# Antibody variants against ribosomal protein bS6

The target is small ribosomal subunit protein bS6 from Clostridia: MRQYELVFIVRTDLDEEATDALIEKVRGIAETNGAEIIKLEKWGKRRLAYEIKNSREGLYVIMNFKGDAAVAAELDRVLKITENILRHMIIREDEK

The starting antibody Fv, numbered sequentially along each chain: VH: QITLKESGPTLVKPTQTLTLTCTVSGFSLTNYNVHWIRQPPGKALEWLGVITDEDEKHYNAAFMSRLTITKDNSKNQVVLTMNNMDPVDTATYYCARSLIFSMVIAYWGQGTLVTVSS VL: DIQMTQSPSSLSASVGDRVTITCKASQDIDDQLAWYQQKPGKAPKLLIYDASNRHTGVPDRFSGSGYGTDFTFTISSLQPEDIATYFCQQAVSAPLTFGQGTKLEIK

Structure prediction before any mutation:
């Protein structure tokens, strides 16, 4: 079990209900695969230095969790194919 | 320990192509963006461009016609190529890593002075 | 492109003085502003990010404030080792742009 930080950027043109559902989907993937969620919070909307998927701003969301490499790999796989996620990155805390 | 180190020629003749290699340690190029930034003697820093964790490239429009940034994740190397060098391109060249999902530059290489003269 | 204008261009102060440097952006950059210290022959060192947050290991005598277009960097009590050039950087839009710097000297 290792400590990870997931940062992901959500499109800002979703309504609040759709945004919260997406964030809960991400949490659910981690928990279903055996992760313990340490922290999950919205940092807020920030402007992007360059356009990503036709967006110049994004909602930053941070999730800290404890899990194994399999949880991190599954999160990475799902987030890569999730249309409303502009970018994501999963980092082990000991490699930050 | 996060480190970045620039290597390559320190003297280049006008019209030649400059190639600099940034070797990184203590982080993965698949997780972080790496920038190239230069500083002409006694002048302000100039941002040249960035290669992202997803291999996207964004260049300063002032240089983009002659600038290429590439990377090899397995070798921990980011490469700057700049064509058609001119004496005004004399500068210290830095590779640098930004903070996660940010364009704030946090970790800088030591820099390498490149002189362009006959 | 967003232009960053610093003032003053140079400054001379005594040990223990409060030093203030300003940076003005040509466009609204929210709080996406960083401050750097650069000593002669050395790479820049990040001091402040997002206008007011100290980077790891930076002494608390260094601080920043501002939002929008007008930003201030302060050294509360100048120390001899603070001799350097200081400059700001906007991080909101590519191309990233830097102030021309303020050279700080000790009287």
């Amino acid at each position: 079990m290792r400590q990870y930080e997931l940062v992901f950027i959500v499109r800002t043109d979703l309504d609040e209900e759709a945004t919260d559902a997406l964030i809960e989907k991400v949490r659910g993937i981690a928990e279903t695969n055996g992760a313990e969620i340490i922290k999950l919070e919205k940092w807020g909307k920030r402007r992007l230095a360059y356009e990503i998927k036709n967006s110049r701003e994004g909602l930053y969301v941070i999730m800290n969790f404890k899990g194994d490499a399999a949880v991190a790999a599954e999160l990475d796989r799902v987030l890569k194919i999730t249309e409303n996620i502009l970018r994501h990155m999963i980092i082990r805390e000991d490699e930050k | 320990q996060i480190t970045l180190k620039e290597s390559g020629p320190t003297l280049v003749k006008p019209t030649q192509t400059l190639t600099l290699t940034c070797t990184v340690s203590g982080f993965s190029l698949t997780n972080y963006n790496v920038h190239w930034i230069r500083q002409p003697p006694g002048k302000a820093l100039e941002w040249l461009g960035v290669i992202t964790d997803e291999d996207e490239k964004h260049y300063n429009a002032a240089f983009m016609s002659r600038l290429t940034i590439t990377k090899d994740n397995s070798k921990n190397q980011v490469v700057l190529t700049m064509n058609n060098m001119d004496p005004v391109d004399t500068a210290t060249y830095y590779c640098a890593r930004s903070l996660i999902f940010s364009m704030v530059i946090a970790y800088w290489g030591q820099g390498t002075l490149v002189t362009v003269s006959s | 492109d967003i232009q960053m204008t610093q003032s003053p261009s140079s400054l001379s102060a005594s040990v223990g003085d409060r030093v203030t440097i300003t940076c003005k952006a040509s466009q609204d950059i929210d709080d996406q502003l960083a401050w750097y210290q650069q000593k002669p022959g050395k790479a820049p060192k990040l001091l402040i990010y997002d206008a007011s947050n100290r980077h790891t290991g930076v002494p608390d005598r260094f601080s920043g404030s501002g939002y929008g277009t007008d930003f201030t960097f302060t050294i509360s009590s100048l120390q001899p080792e603070d001799i350097a050039t200081y400059f700001c950087q906007q991080a909101v839009s590519a191309p990233l742009t830097f102030g021309q710097g303020t050279k700080l000297e000790i009287k």

All structures and outcomes here are computed predictions, and none has been checked by experiment.

## The edges of the site and the target's R46 and R47

The first mutant carries light-chain V92Y, replacing a CDR-L3 valine that rests against target R47. It is predicted to bind worse than the starting design, which remains the template, the best design so far. The tyrosine cannot be placed reliably, so its ring may fit poorly where the compact valine sat.

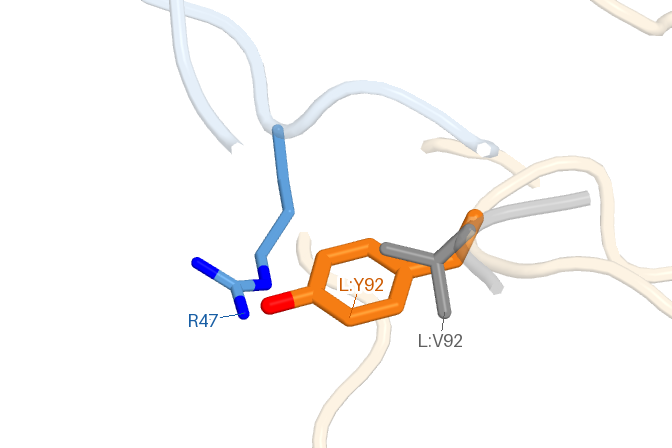
Light-chain V92Y beside target R47, with the old side chain gray, the new one orange and the target blue. The close-ups each come from a single predicted structure, whose polar contacts are dashed; only those that persist from model to model count as bonds in the text.

Heavy-chain Y32F removes the hydroxyl from a CDR-H1 tyrosine lying against target I91. Predicted binding is about the same, and the tyrosine stays. Phenylalanine still covers I91, suggesting that the ring is enough for this contact. Elsewhere, heavy-chain S28 and R97 gain hydrogen bonds to target E95, while light-chain Q32 loses one to target R46.

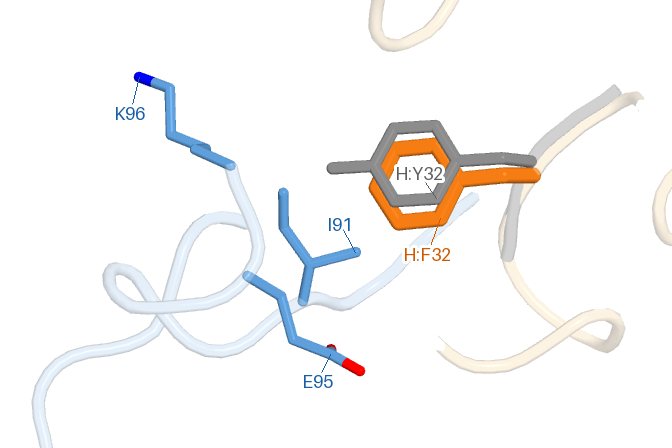
Heavy-chain Y32F with target I91, E95 and K96.

In CDR-H2, heavy-chain H58V replaces a histidine that leans on target Y50. The swap makes little predicted difference and is not kept. Valine also reaches Y50, so the contact probably does not depend on histidine's polar ring.

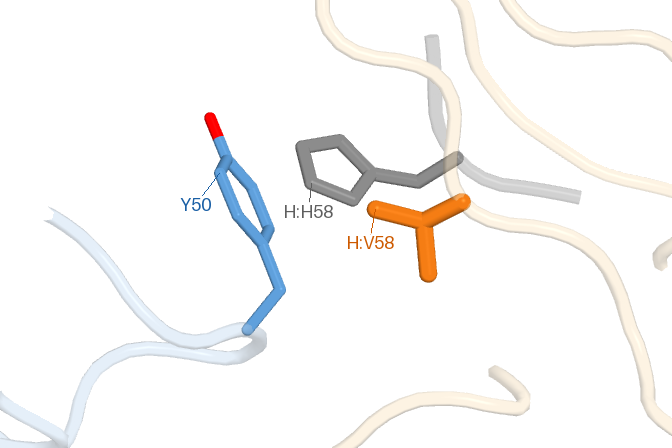
Heavy-chain H58V next to target Y50.

Light-chain Q32N shortens a CDR-L1 glutamine that lies along target R46 and hydrogen-bonds to both that residue and the backbone of target R47. This mutant is predicted to bind far worse and is dropped. The asparagine's position is uncertain. It offers the same amide on a side chain one carbon shorter, so lost reach is a plausible cause.

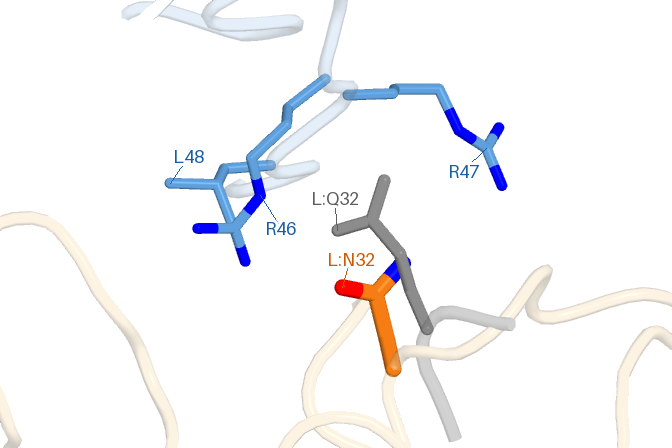
Light-chain Q32N with target R46, R47 and L48.

## The target's R87 to I91 strand

Heavy-chain N31E puts an acid in place of a CDR-H1 asparagine that contacts target M89. The prediction hardly moves, leaving the template as it is. Glutamate only grazes target M89 and I90 and appears to find no partner for its charge. The hydrogen bond from light-chain Q32 to target R46 again disappears at no evident cost.

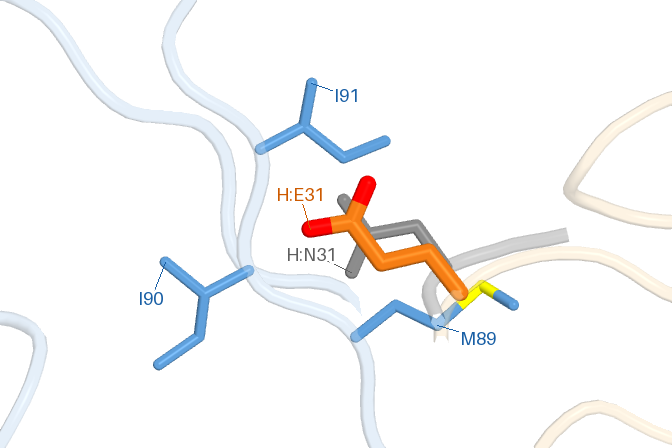
Heavy-chain N31E near target M89, I90 and I91.

Heavy-chain D53E lengthens a CDR-H2 acid that forms a salt bridge with target R87. The mutant is predicted to bind better and becomes the template. Glutamate keeps the bridge and also lies against target M89, while heavy-chain E56 gains its own bridge to R87. The extra carbon probably lets one side chain serve both the charged and the nonpolar parts of this strand.

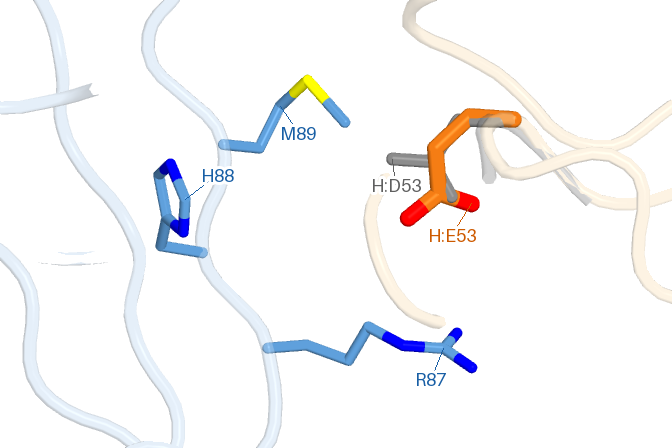
Heavy-chain D53E facing target R87, H88 and M89.

## The light chain opposite target R46 and R56

Light-chain D50S removes the CDR-L2 charge that pairs with target R46. Predicted binding is worse, so the aspartate stays. Serine makes no lasting contact with the target, and the missing salt bridge is the likeliest reason. Heavy-chain packing also shifts: N31 and E53 leave target M89 and E54 leaves target R87, while Y32 gains target M89 and F101 gains target W43.

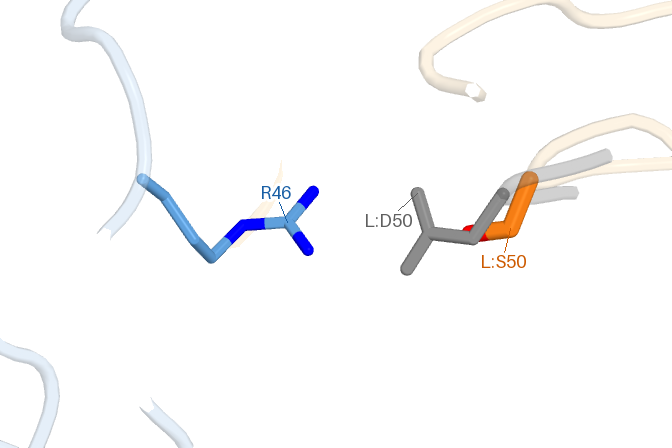
Light-chain D50S opposite target R46.

Light-chain S93D adds an acid in CDR-L3, where serine only brushes target A49 and R56. It is predicted to bind about as well as the template and is set aside. Aspartate does form a salt bridge with R56, while light-chain Q32 loses its hydrogen bond to target R46. A bridge at the rim may barely repay the cost of drawing both charges away from water.

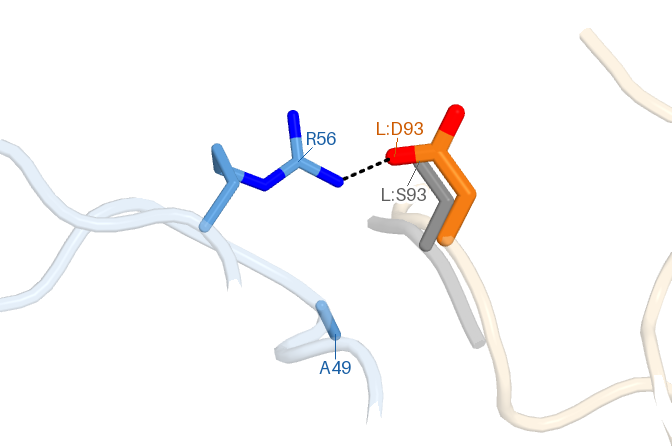
Light-chain S93D with target A49 and R56.

## Around target I90, A49 and Y50

Heavy-chain N31K places a long, positive side chain where asparagine meets target M89. Better binding is predicted, and the lysine is carried forward. It keeps the M89 contact and adds a hydrogen bond to the backbone of target I90. Lysine likely succeeds by combining reach with a donor at its tip, which glutamate lacks.

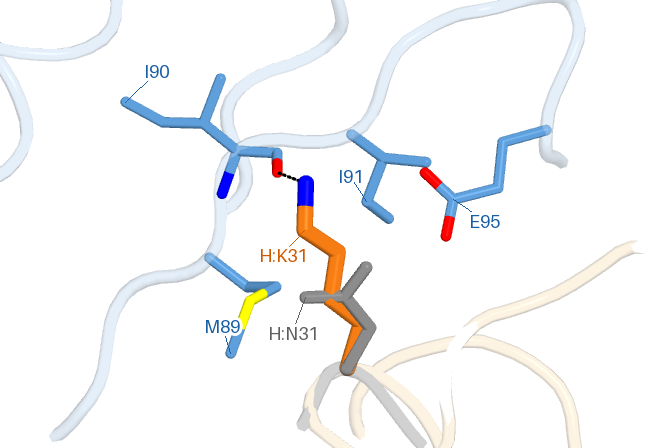
Heavy-chain N31K with target M89, I90, I91 and E95.

Light-chain A91L enlarges a CDR-L3 alanine that scarcely reaches target A49. With predicted binding essentially unchanged, the template keeps alanine. Leucine makes the same glancing contact, so its bulk seems to add no useful surface. Heavy-chain F101 meanwhile trades its backbone hydrogen bond to target Y60 for packing against that residue.

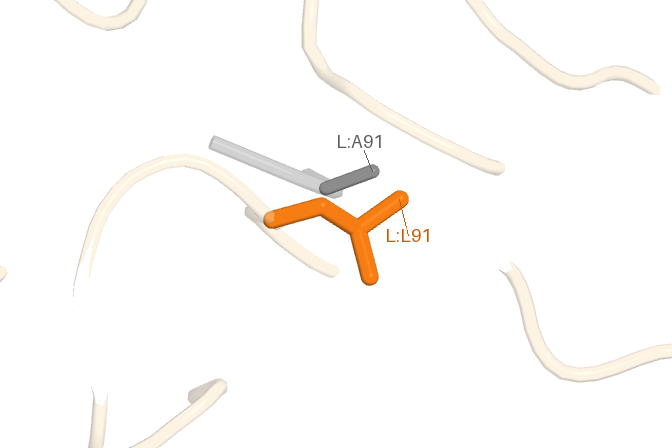
Light-chain A91L, with no target residue near enough to draw.

Heavy-chain T52D introduces another acid into CDR-H2, at a threonine in only faint contact with target Y50. This mutant is predicted to bind better and takes over as the template. Aspartate hydrogen-bonds to Y50 and forms a salt bridge with target R87, and linking these two parts of the site probably explains the gain. Heavy-chain F101 also settles against target Y60, while light-chain D28 loses its salt bridge to target R47.

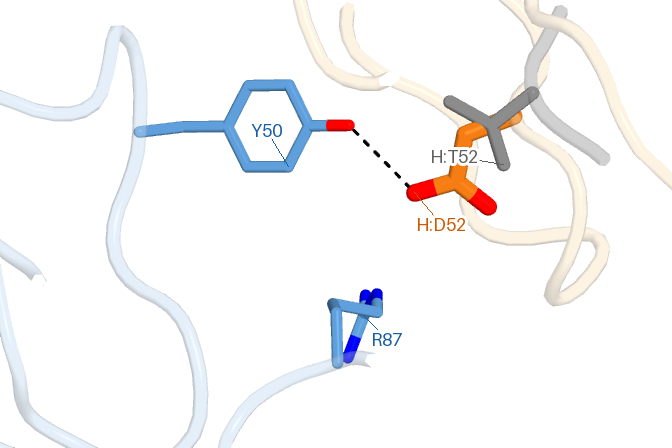
Heavy-chain T52D with target Y50 and R87.

## CDR-L3 against target R47

Light-chain V92Q exchanges the valine on target R47 for a longer, polar residue. Predicted binding is far worse, and the swap is discarded. Glutamine still touches R47, and light-chain D28 regains its bridge there. However, heavy-chain K31 and light-chain D31 lose salt bridges to target E95 and R46 respectively, and heavy-chain F101 loses its backbone hydrogen bond to target Y60. Such scattered losses suggest that the whole antibody sits differently.

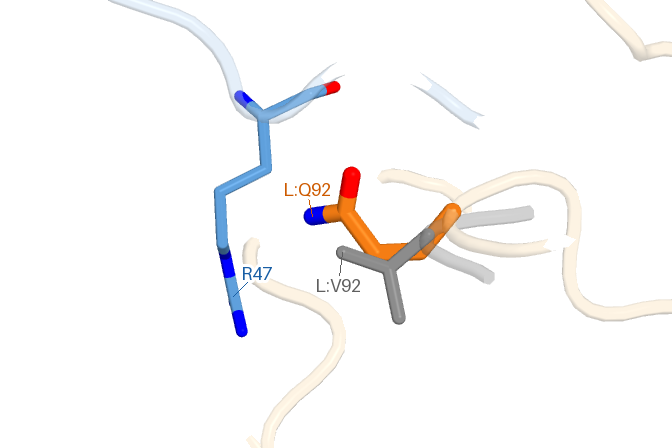
Light-chain V92Q against target R47.

Light-chain V92T replaces one methyl of that same valine with a hydroxyl. The mutant comes out level with the template in predicted binding, and valine is retained. Threonine holds the contact with target R47, and the light-chain D28 bridge returns. Taken with tyrosine and glutamine, this suggests that a small, branched shape matters more here than being strictly nonpolar.

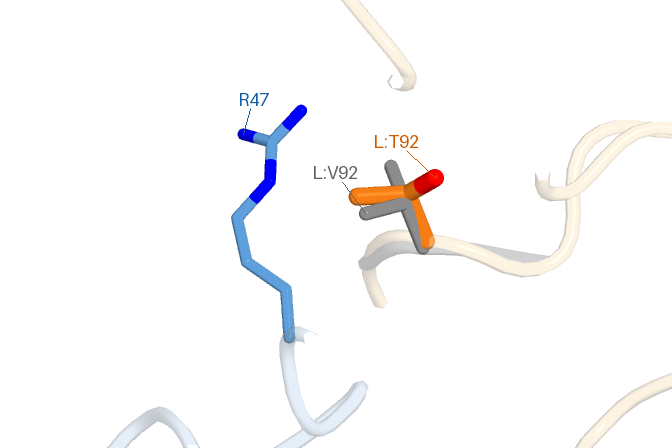
Light-chain V92T against target R47.

## CDR-H3 on the target's sheet

Heavy-chain F101V shrinks a residue nestled among target V7, I9, Y60, R87, H88 and M89. It is predicted to bind worse and is not adopted. Valine keeps V7, I9, M89 and the backbone hydrogen bond to Y60, but seems too short to fill the rest of the patch. Heavy-chain K31 also loses its hold on target M89, I90 and E95, as heavy-chain Y32 and L99 move onto M89.

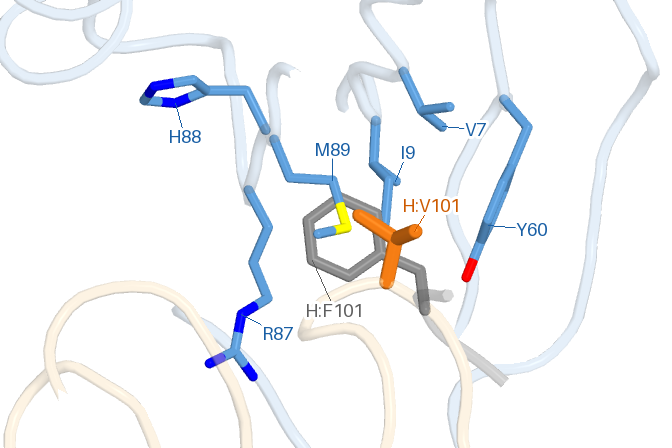
Heavy-chain F101V among target V7, I9, Y60, R87, H88 and M89.

Heavy-chain F101L puts leucine into the same patch in place of the ring. The swap is predicted to improve binding and joins the template. Leucine gives up packing with target Y60 but keeps its backbone hydrogen bond there and all the ring's other partners, and heavy-chain I100 now reaches target V7. Leucine may be long enough to span the patch while leaving its neighbor room to settle.

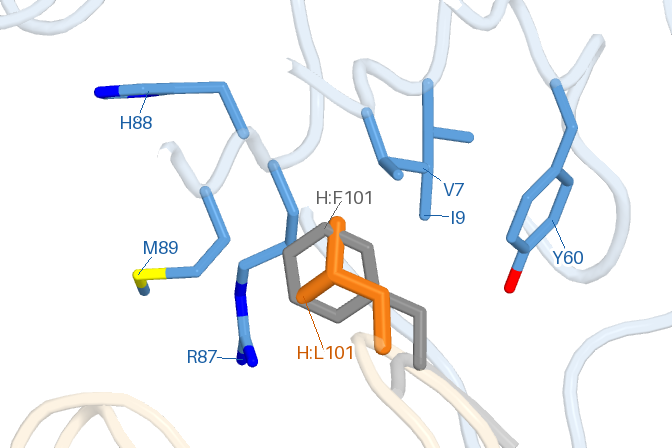
Heavy-chain F101L among target V7, I9, Y60, R87, H88 and M89.

## Backbone contacts at CDR-L1 and CDR-H1

Light-chain D28R reverses the charge of a residue whose backbone hydrogen-bonds to target R47. Predicted binding holds steady, and the template is unchanged. Arginine makes the same bond, and heavy-chain K31 picks up a contact with target I91. The position is probably tolerant because it works through its main chain.

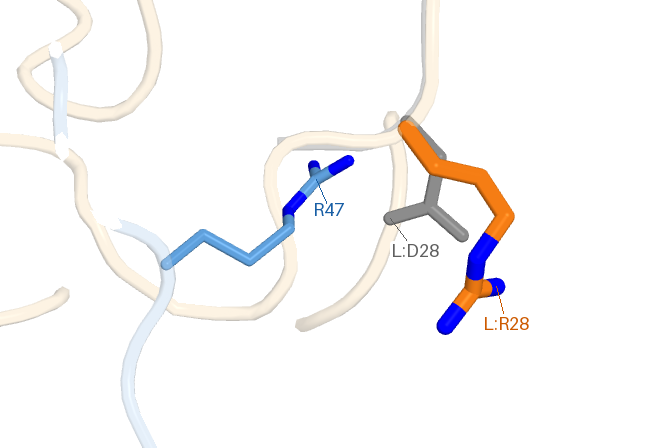
Light-chain D28R beside target R47.

Heavy-chain K31L substitutes a nonpolar residue for the lysine that rests on target M89 and bonds to the backbone of target I90. The mutant is predicted to bind worse, so lysine stays. Leucine touches target M89 and I91, but its side chain cannot donate a hydrogen bond, and heavy-chain I100 slips off target V7. The added packing apparently does not make up for these losses.

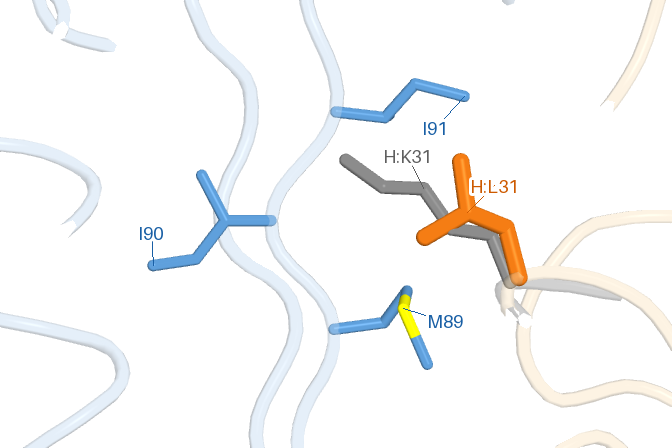
Heavy-chain K31L with target M89, I90 and I91.

## The whole interface

The best design combines heavy-chain N31K, T52D, D53E and F101L with the original light chain: VH: QITLKESGPTLVKPTQTLTLTCTVSGFSLTKYNVHWIRQPPGKALEWLGVIDEEDEKHYNAAFMSRLTITKDNSKNQVVLTMNNMDPVDTATYYCARSLILSMVIAYWGQGTLVTVSS VL: DIQMTQSPSSLSASVGDRVTITCKASQDIDDQLAWYQQKPGKAPKLLIYDASNRHTGVPDRFSGSGYGTDFTFTISSLQPEDIATYFCQQAVSAPLTFGQGTKLEIK

It is predicted to bind far better than the start, and its interface is modelled with confidence.

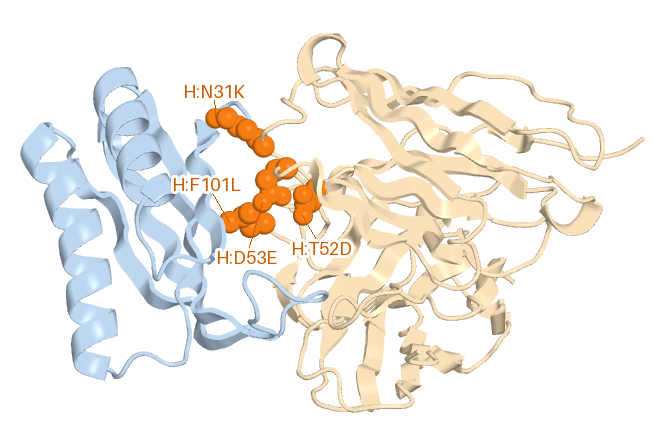
The final complex, with the target pale blue, the antibody pale orange and the side chains that differ from the start as orange spheres.

On the heavy chain, the predictions favor a nonpolar center with polar anchors around it. I100 and L101 cover target V7, I9, M89 and I91, with leucine preferred at 101 over both phenylalanine and the shorter valine. Heavy-chain acids D52, E53 and E56 surround target R87, with D52 also reaching target Y50 and E53 reaching target M89. Heavy-chain position 31 does best with lysine, a long donor that can bond to the backbone of target I90.

On the light chain, the predictions favor keeping D50 opposite target R46, glutamine at 32, and a small branched residue, valine or threonine, at 92. Light-chain D30 and D31 also pair with target R47 and R46, though neither is varied here. The swaps to avoid are those that shorten light-chain Q32, remove the charge of light-chain D50 or enlarge light-chain V92. Those tried at heavy-chain 32 and 58 and light-chain 28, 91 and 93 leave predicted binding about the same, even where a new salt bridge forms.